# Editing a minibinder against a Streptomyces peptidoglycan-binding protein

The target was a peptidoglycan-binding protein from Streptomyces.

Target sequence: MNVRALRTKAGLSAAAVALAGVGLAVTTATPASALSACSGSKTLYTASGALANLPALNGSIYNCQLAQGNAGTGVKRLQLALNLCYDRDLDLDGIFGPATKAALVYAQGKAGTSADGIYGPNTRDAIKWPWWTEAYYSCYKRP

Starting binder sequence: MEEYIKLLEEMVEKQGGPEKKRKQILEYLKTGFDPKEIEVLALRYQVVQENPHLKNNPKVIKYFDQLLNGEITAEELLEKVKKV

The predicted pose of the binder on its target:
């Protein structure tokens, strides 16, 4: 699919994707509103002591995102969750490439959230994560 | 740390399943968690394996929170668990 030709608009008259033979305006988003990459990770624990390690930035899971082109430990955490909880078969290379995007779109669809291939706060809360105990892991949404 | 890694290896092997998946999990546990997190998970596996009745004990859960937060050492945790 040619994503560069299809979906990007200048925030005005965004209905162009619905038009036949559509020219999709490419908008280079101004970074001022974009979340920084979840370049690291943070371990969370439940009241019962289960552990999960989620993408994070500077020790916070809340205000970061991951998308194609990003790399690092946060991507590895996402890739593992997609493999363990959504039966994907990603290499755990910490590189958010086309395969990771496709796997994320699948998981977003299963979770009932926007399947845009971008990991952000809504996706974090909607998808299942592997929570580790002495009995191994179980997949469920962050409590 | 070698002892904790051995416990995690035991935990993973006990579960079985496809070898590729077990290798990804073990590599993640060994390199994806920091040393304190590895310690917490490995010791919890050991404590509950040896004392199944303590699995949901509120005092023991609290001790593992303290270990995770660096408030007590592994040695102190194991001593406290013996008194439960």
């Amino acid at each position: 699919m040619n994503v560069r030709a299809l979906r990007t608009k200048a925030g005005l008259s965004a209905a162009a994707v619905a038009l036949a033979g559509v020219g999709l305006a490419v908008t280079t988003a101004t970074p001022a509103s974009a979340l920084s990459a979840c370049s690291g990770s943070k371990t969370l624990y439940t009241a019962s002591g289960a552990l999960a390690n989620l993408p994070a930035l500077n020790g916070s899971i809340y205000n970061c995102q991951l998308a194609q082109g990003n790399a690092g430990t946060g991507v590895k955490r996402l890739q593992l969750a997609l493999n363990l909880c959504y039966d994907r078969d990603l290499d755990l290379d910490g590189i958010f490439g086309p395969a990771t995007k496709a796997a994320l779109v699948y998981a977003q669809g299963k979770a009932g959230t926007s399947a845009d291939g971008i990991y952000g706060p809504n996706t974090r809360d909607a998808i299942k994560w592997p929570w580790w105990t002495e009995a191994y892991y179980s997949c469920y949404k962050r409590p | 740390m070698e002892e904790y890694i051995k416990l995690l290896e035991e935990m993973v092997e006990k579960q079985g399943g496809p070898e590729k998946k077990r290798k990804q999990i073990l590599e993640y546990l060994k390199t994806g968690f920091d040393p304190k997190e590895i310690e917490v998970l490995a010791l919890r596996y050991q404590v509950v394996q040896e004392n199944p009745h303590l699995k949901n004990n509120p005092k023991v859960i609290k001790y593992f929170d303290q270990l995770l937060n660096g408030e007590i050492t592994a040695e102190e945790l194991l001593e406290k668990v013996k008194k439960v």

Every structure and binding outcome described here came from computation rather than experiment.

## Binder helices 3 and 4 and the target's strands

Trial 1 tried K55I with L68M, and predicted binding rose. In helix 4, L68 had rested on target Y45, while the longer, flexible methionine also reached target L51. The backbone of binder F64 gained a hydrogen bond to target Y45. Loop position 55 only grazed target E134 before and after. The contacts pointed toward M68, but neither edit was tested alone. Both entered the baseline, the best design so far.

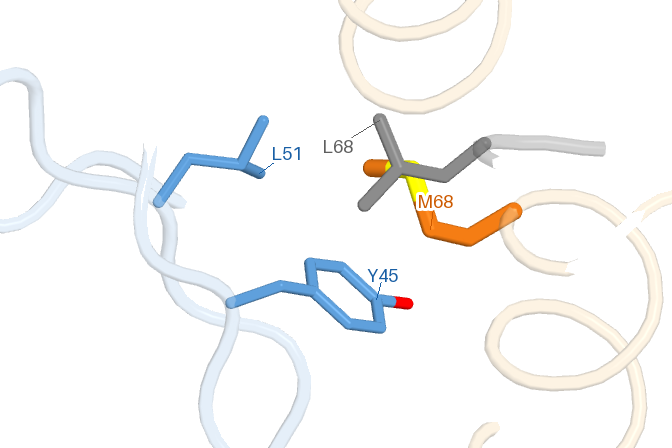
L68M beside target Y45 and L51, with the old side chain gray, the new one orange and target residues blue. Each close-up shows one of several predicted models, with close polar atoms joined by dashes; a bond that most other predictions lack is treated as absent in the text.

With L41N in trial 2, the binder's modelled hold loosened greatly. L41, in helix 3, had lain against target W132 and T133, and the variant could not be placed reliably. A polar amide was probably a poor substitute for leucine beside the tryptophan ring.

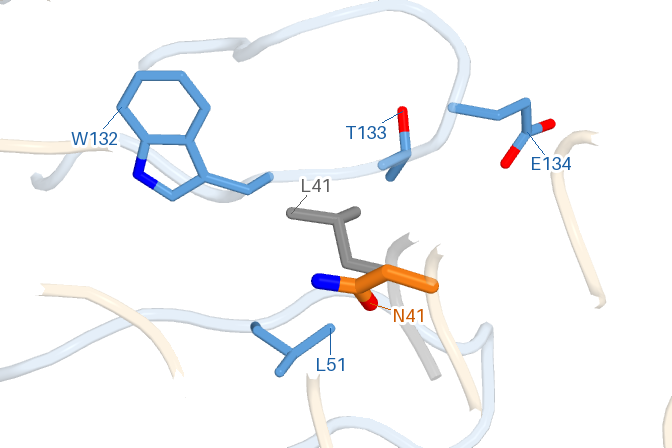
L41N laid onto the baseline pose, near target L51, W132, T133 and E134.

In trial 3, the R44H variant's predicted affinity decreased sharply. From helix 3, R44 had hydrogen-bonded to the backbone of target G49 and W132, touched T133 and E134, and formed a salt bridge with E134. Histidine kept only the packing against E134. Shorter and mostly uncharged, it apparently could not span the two target segments as arginine had.

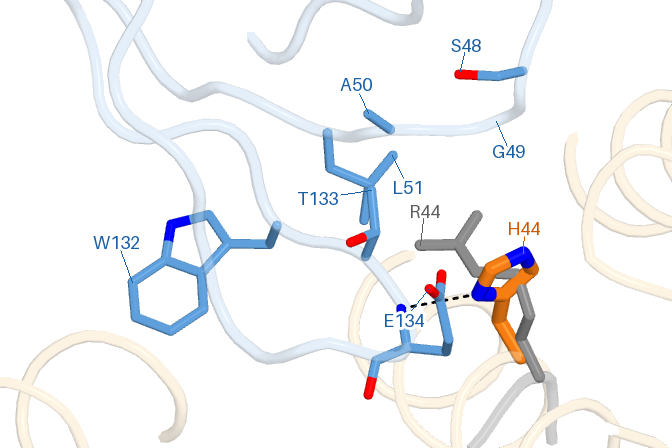
R44H among target G49, W132, T133 and E134.

## Around target W132 to Y137

The computed grip of the Q15T variant loosened greatly in trial 4. Both residues touched target Y136 from helix 1, so the local contact did not explain the loss. Farther away, binder I55 gained packing against target E134, but binder F33, L41 and R44 each lost a contact with target W132 or T133.

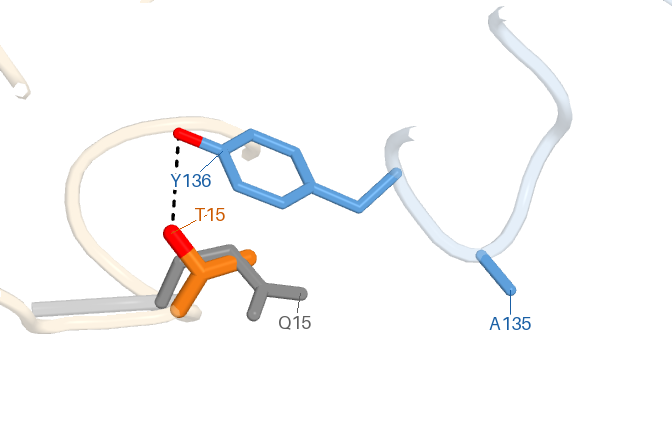
Q15T next to target A135 and Y136.

Trial 5 concerned F33K with R44T, and predicted binding became far worse. The loop residue F33 had nestled against target T43, L51 and W132. Lysine put a charge in place of that aromatic ring, and threonine was probably too short for R44's hydrogen bonds. No dependable pose emerged, and the two effects could not be separated.

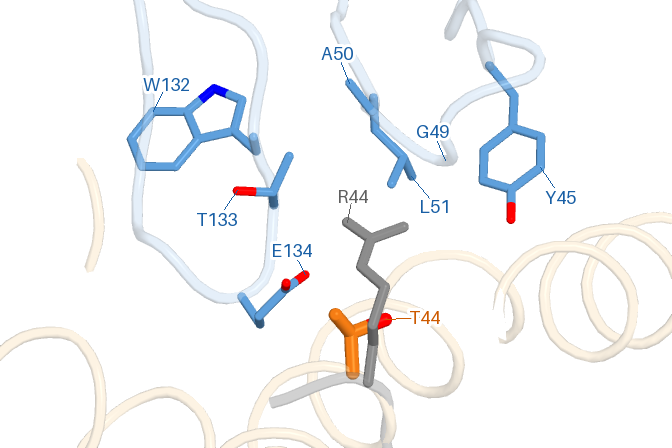
R44T laid onto the baseline pose, near target G49, W132, T133 and E134.

Trial 6 tried I25M with T31D, both in helix 2, and modelled binding dropped steeply. I25 had contacted target L84, W132 and Y136, whereas methionine touched W132 and Y137. T31 had only brushed target R77, and aspartate formed a salt bridge with target K76. Binder K21 gained another with target D87, while binder K20 lost its bridge to target D91. The new charge pairs may have been worth less than the original hydrophobic fit, though neither edit was isolated.

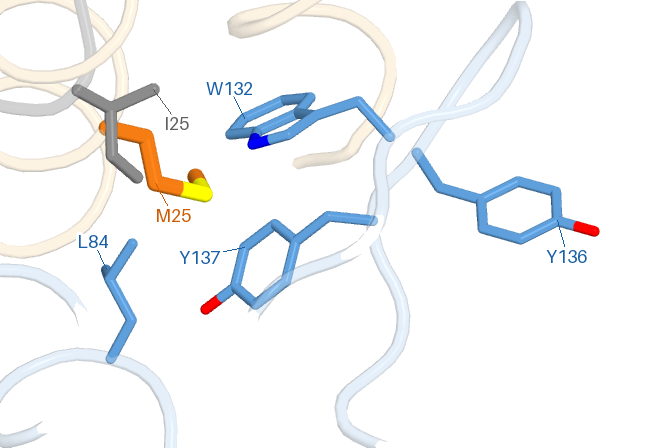
I25M among target L84, W132, Y136 and Y137.

With V12I in trial 7, the predicted hold weakened greatly. Either side chain in helix 1 scarcely reached target Y136. Elsewhere, despite some new packing, binder Q24 lost its hydrogen bonds to target N83 and L90, and binder K20 lost its bridge to target D91. The extra carbon may have altered how the binder's helices sat together.

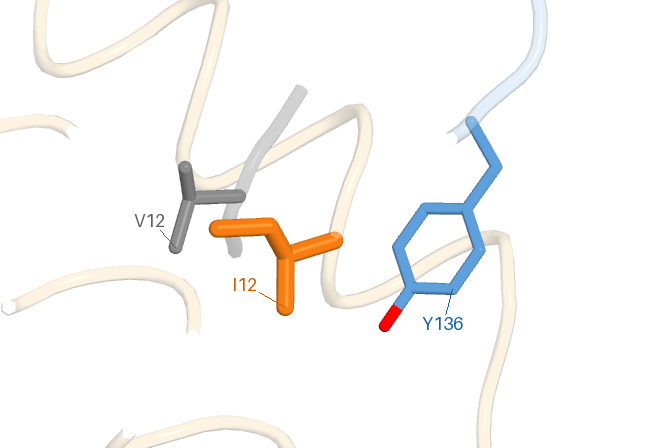
V12I beside target Y136.

In trial 8, the variant carrying V12I and R44I had a much lower expected affinity. No trustworthy pose was found. Isoleucine's side chain could supply neither R44's charge nor its hydrogen bonds, but V12I had already done badly alone, so the share owed to R44I remained unknown.

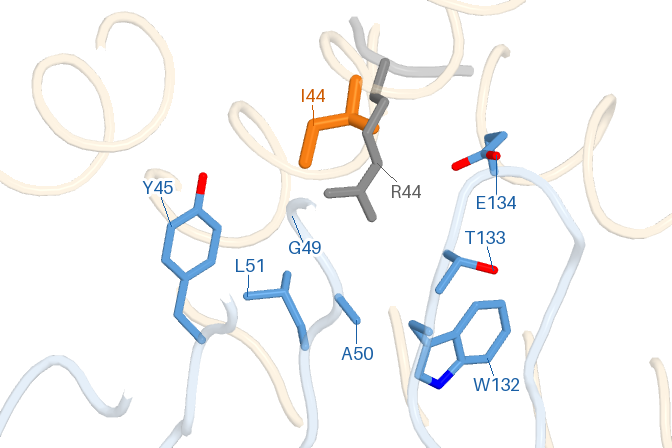
R44I near target G49, W132, T133 and E134.

## The contacts of binder helices 2 and 4

The edit in trial 9 was M68R, and predicted binding worsened. Arginine still lay against target Y45 but lost methionine's contact with target L51, as did binder E37. This aromatic and aliphatic patch seemed to suit an uncharged side chain better, and M68 stayed in the baseline.

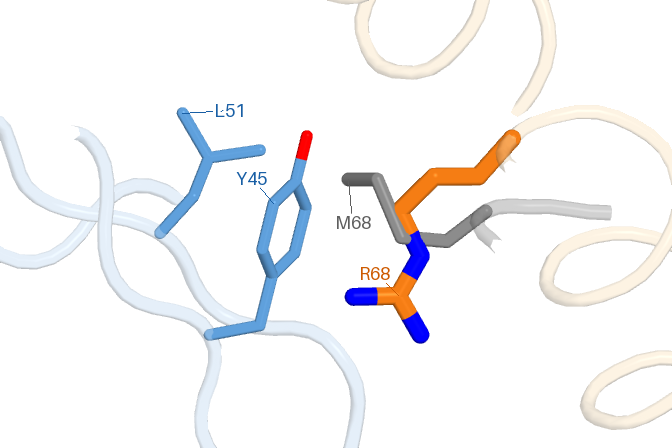
M68R beside target Y45 and L51.

Trial 10 tried Q24M with Y45N on the binder, and computed binding fell sharply. Q24, in helix 2, had hydrogen-bonded to target N83 and the backbone of L90 while touching L92. The binder's own Y45, in helix 3, had leaned on target E134. Methionine lacked the amide for those bonds and asparagine lacked the broad ring. Either loss could have explained why the variant had no reliable pose.

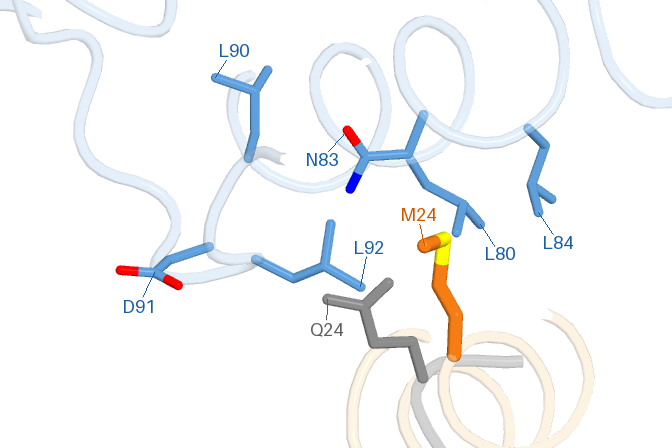
Q24M near target N83, L90 and L92.

With L29A in trial 11, the modelled hold loosened greatly. L29, in helix 2, had pressed against target W132, and the variant could not be positioned with confidence. Alanine's single methyl group was probably too small to cover that part of the ring.

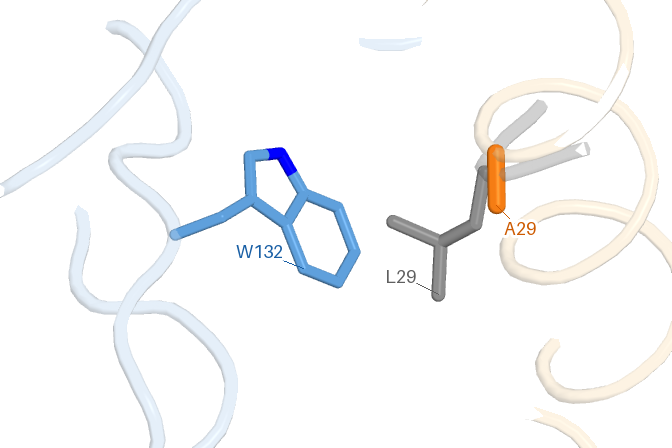
L29A laid onto the baseline pose, beside target W132.

The F64D variant's predicted affinity decreased steeply in trial 12. Aspartate touched target Y45, but the backbone hydrogen bond to that residue disappeared. The whole binder shifted, and its K20 lost the salt bridges to target D89 and D91. Because F64 had bonded through its backbone, its ring may have served mainly to hold helix 4 in place within the binder.

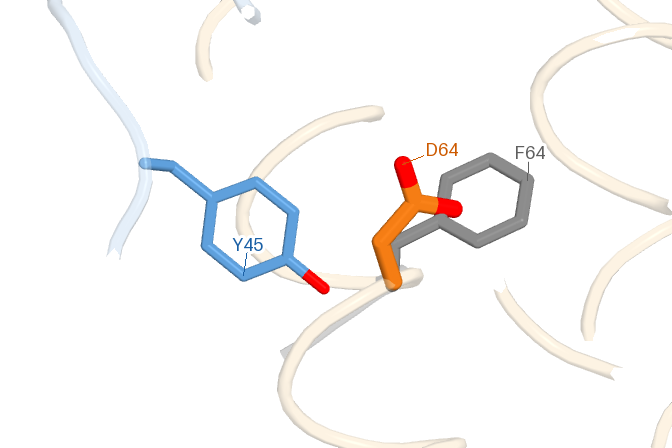
F64D beside target Y45, with the old binder laid onto the new pose.

## Along target L51, E134 and Y45

In trial 13, the computed grip of the L41I variant stayed about the same. Isoleucine met target L51 instead of W132 and T133, and binder R44 lost its salt bridge to target E134. Set beside L41N, this suggested that hydrophobic character mattered more here than the exact partner. The baseline kept leucine.

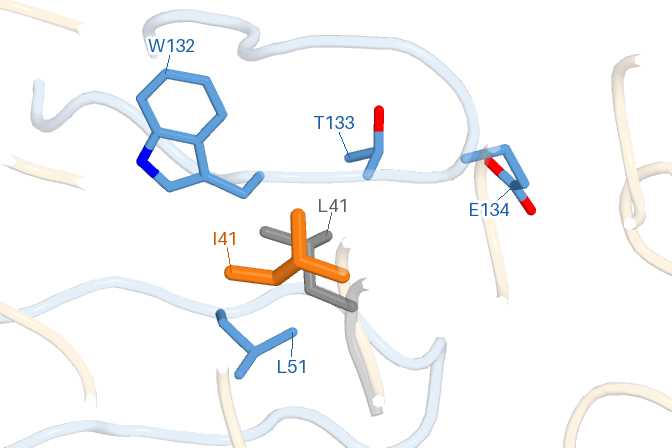
L41I among target L51, W132, T133 and E134.

Trial 14 concerned N56G, and predicted binding improved. The loop asparagine had made no lasting contact with the target, whereas glycine's backbone hydrogen-bonded to target E134. Glycine's wider range of backbone angles may have let the loop approach. The gain came even though binder F33 and L41 lost packing against target W132 and T133, respectively, and binder R44 lost its salt bridge. N56G joined the baseline.

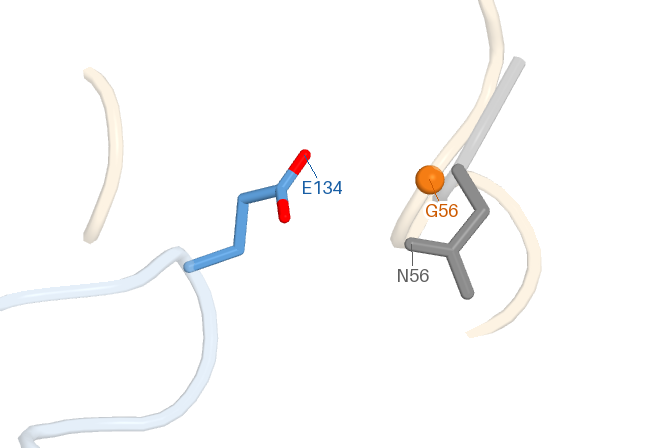
N56G beside target E134.

Trial 15 tried L41D, and modelled binding dropped greatly. By now L41 only skimmed target L51 and W132, yet aspartate left the binder without a credible pose. As with asparagine, a polar group was probably costly in these nonpolar surroundings, perhaps to the binder's own fold as well.

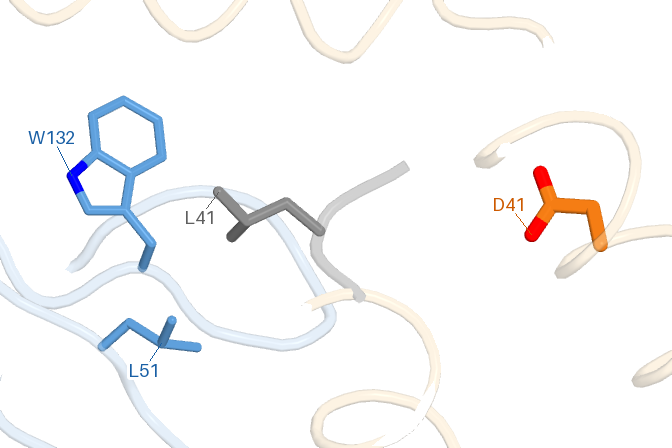
L41D laid onto the baseline pose, near target L51 and W132.

With D65E in trial 16, the predicted hold was essentially unchanged. D65, in helix 4, had lacked a steady partner on the target. Glutamate packed against target Y45 and hydrogen-bonded to it through its own backbone. These added contacts brought no clear benefit, and D65 stayed.

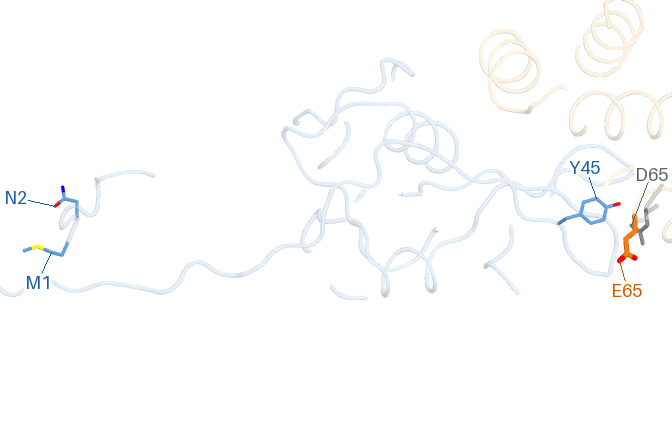
D65E near target M1, N2 and Y45.

## Binder helix 2 and target W132

In trial 17, the expected affinity of the variant with L29K and E37D decreased sharply. It had no dependable pose. Lysine brought a charge to where L29 had met target W132. In helix 3, E37 had hydrogen-bonded to target T43 and touched T43 and L51, which the shorter aspartate may have failed to reach. Neither edit could be blamed alone.

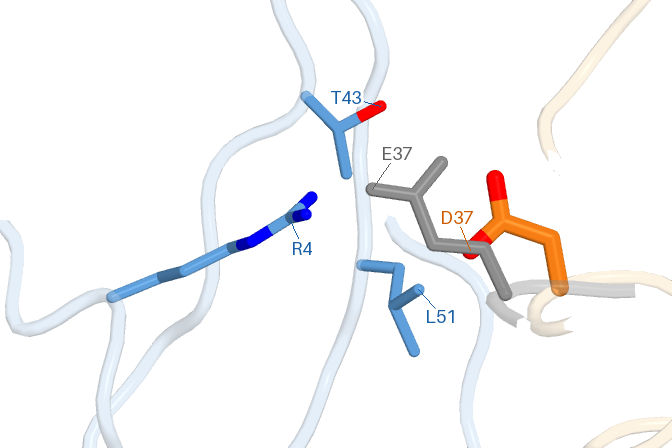
E37D laid onto the baseline pose, near target R4, T43 and L51.

The modelled grip of the Y28H variant tightened in trial 18. Histidine kept tyrosine's packing against target N53, R77, L80 and W132 but gave up a hydrogen bond to the N53 backbone. Binder F33 regained its contact with target W132. The smaller ring may have let neighboring residues settle more closely, and Y28H joined the baseline.

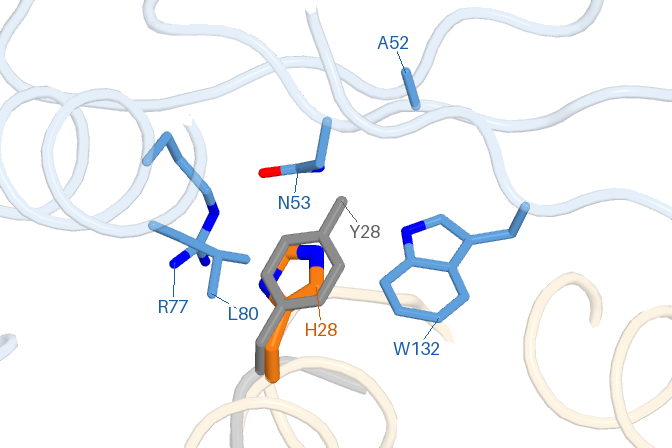
Y28H among target N53, R77, L80 and W132.

The edit in trial 19 was L29Q, and predicted binding became far worse. With leucine gone from beside target W132, the binder again could not be placed reliably. Glutamine was close to leucine in size, so this result and L29A together suggested a need for both bulk and hydrophobicity.

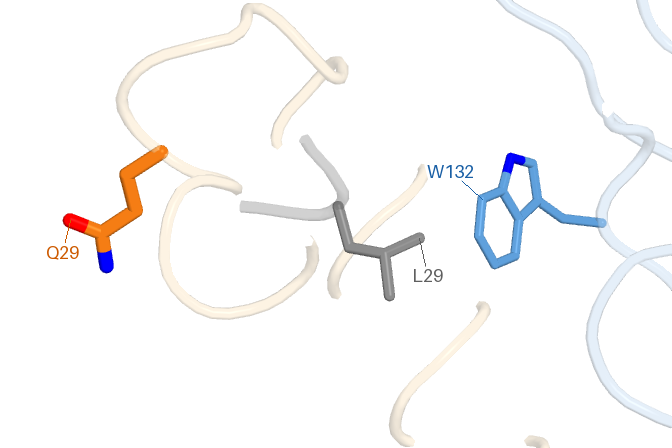
L29Q laid onto the baseline pose, beside target W132.

## The whole interface

The best design carried Y28H, K55I, N56G and L68M, and its predicted binding was far better than that of the starting design, with a confidently modelled interface.

Final binder sequence: MEEYIKLLEEMVEKQGGPEKKRKQILEHLKTGFDPKEIEVLALRYQVVQENPHLIGNPKVIKYFDQLMNGEITAEELLEKVKKV

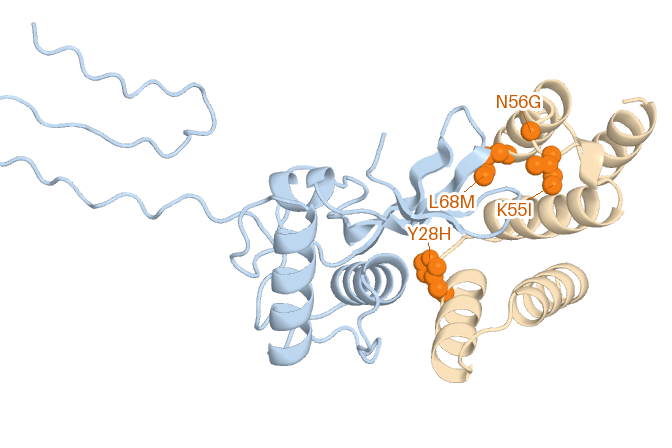
The final complex, with the target pale blue, the binder pale orange and the side chains that differ from the start as orange spheres.

The predictions favored a nonpolar cover over target W132, supplied by binder I25, L29 and F33, with histidine preferred to tyrosine at position 28. They also favored a hydrophobic side chain at binder position 41, phenylalanine over aspartate at 64, and methionine over arginine at 68, facing target Y45 and L51.

Around that center, the favored design used long polar side chains: binder K20 for target D89 and D91, Q24 for target N83 and L90, E37 for target T43, and R44 for the backbone of target G49 and W132. Of these, only R44 was edited alone, and its reach and hydrogen bonds seemed to matter more than its salt bridge. Glycine was preferred at binder position 56, beside target E134.

The predictions argued against small or polar residues at binder position 29, polar ones at 41 and a shorter side chain at 44. Even the mild-looking V12I and Q15T in helix 1 were heavily penalized, so light contact with the target did not make a position safe to change.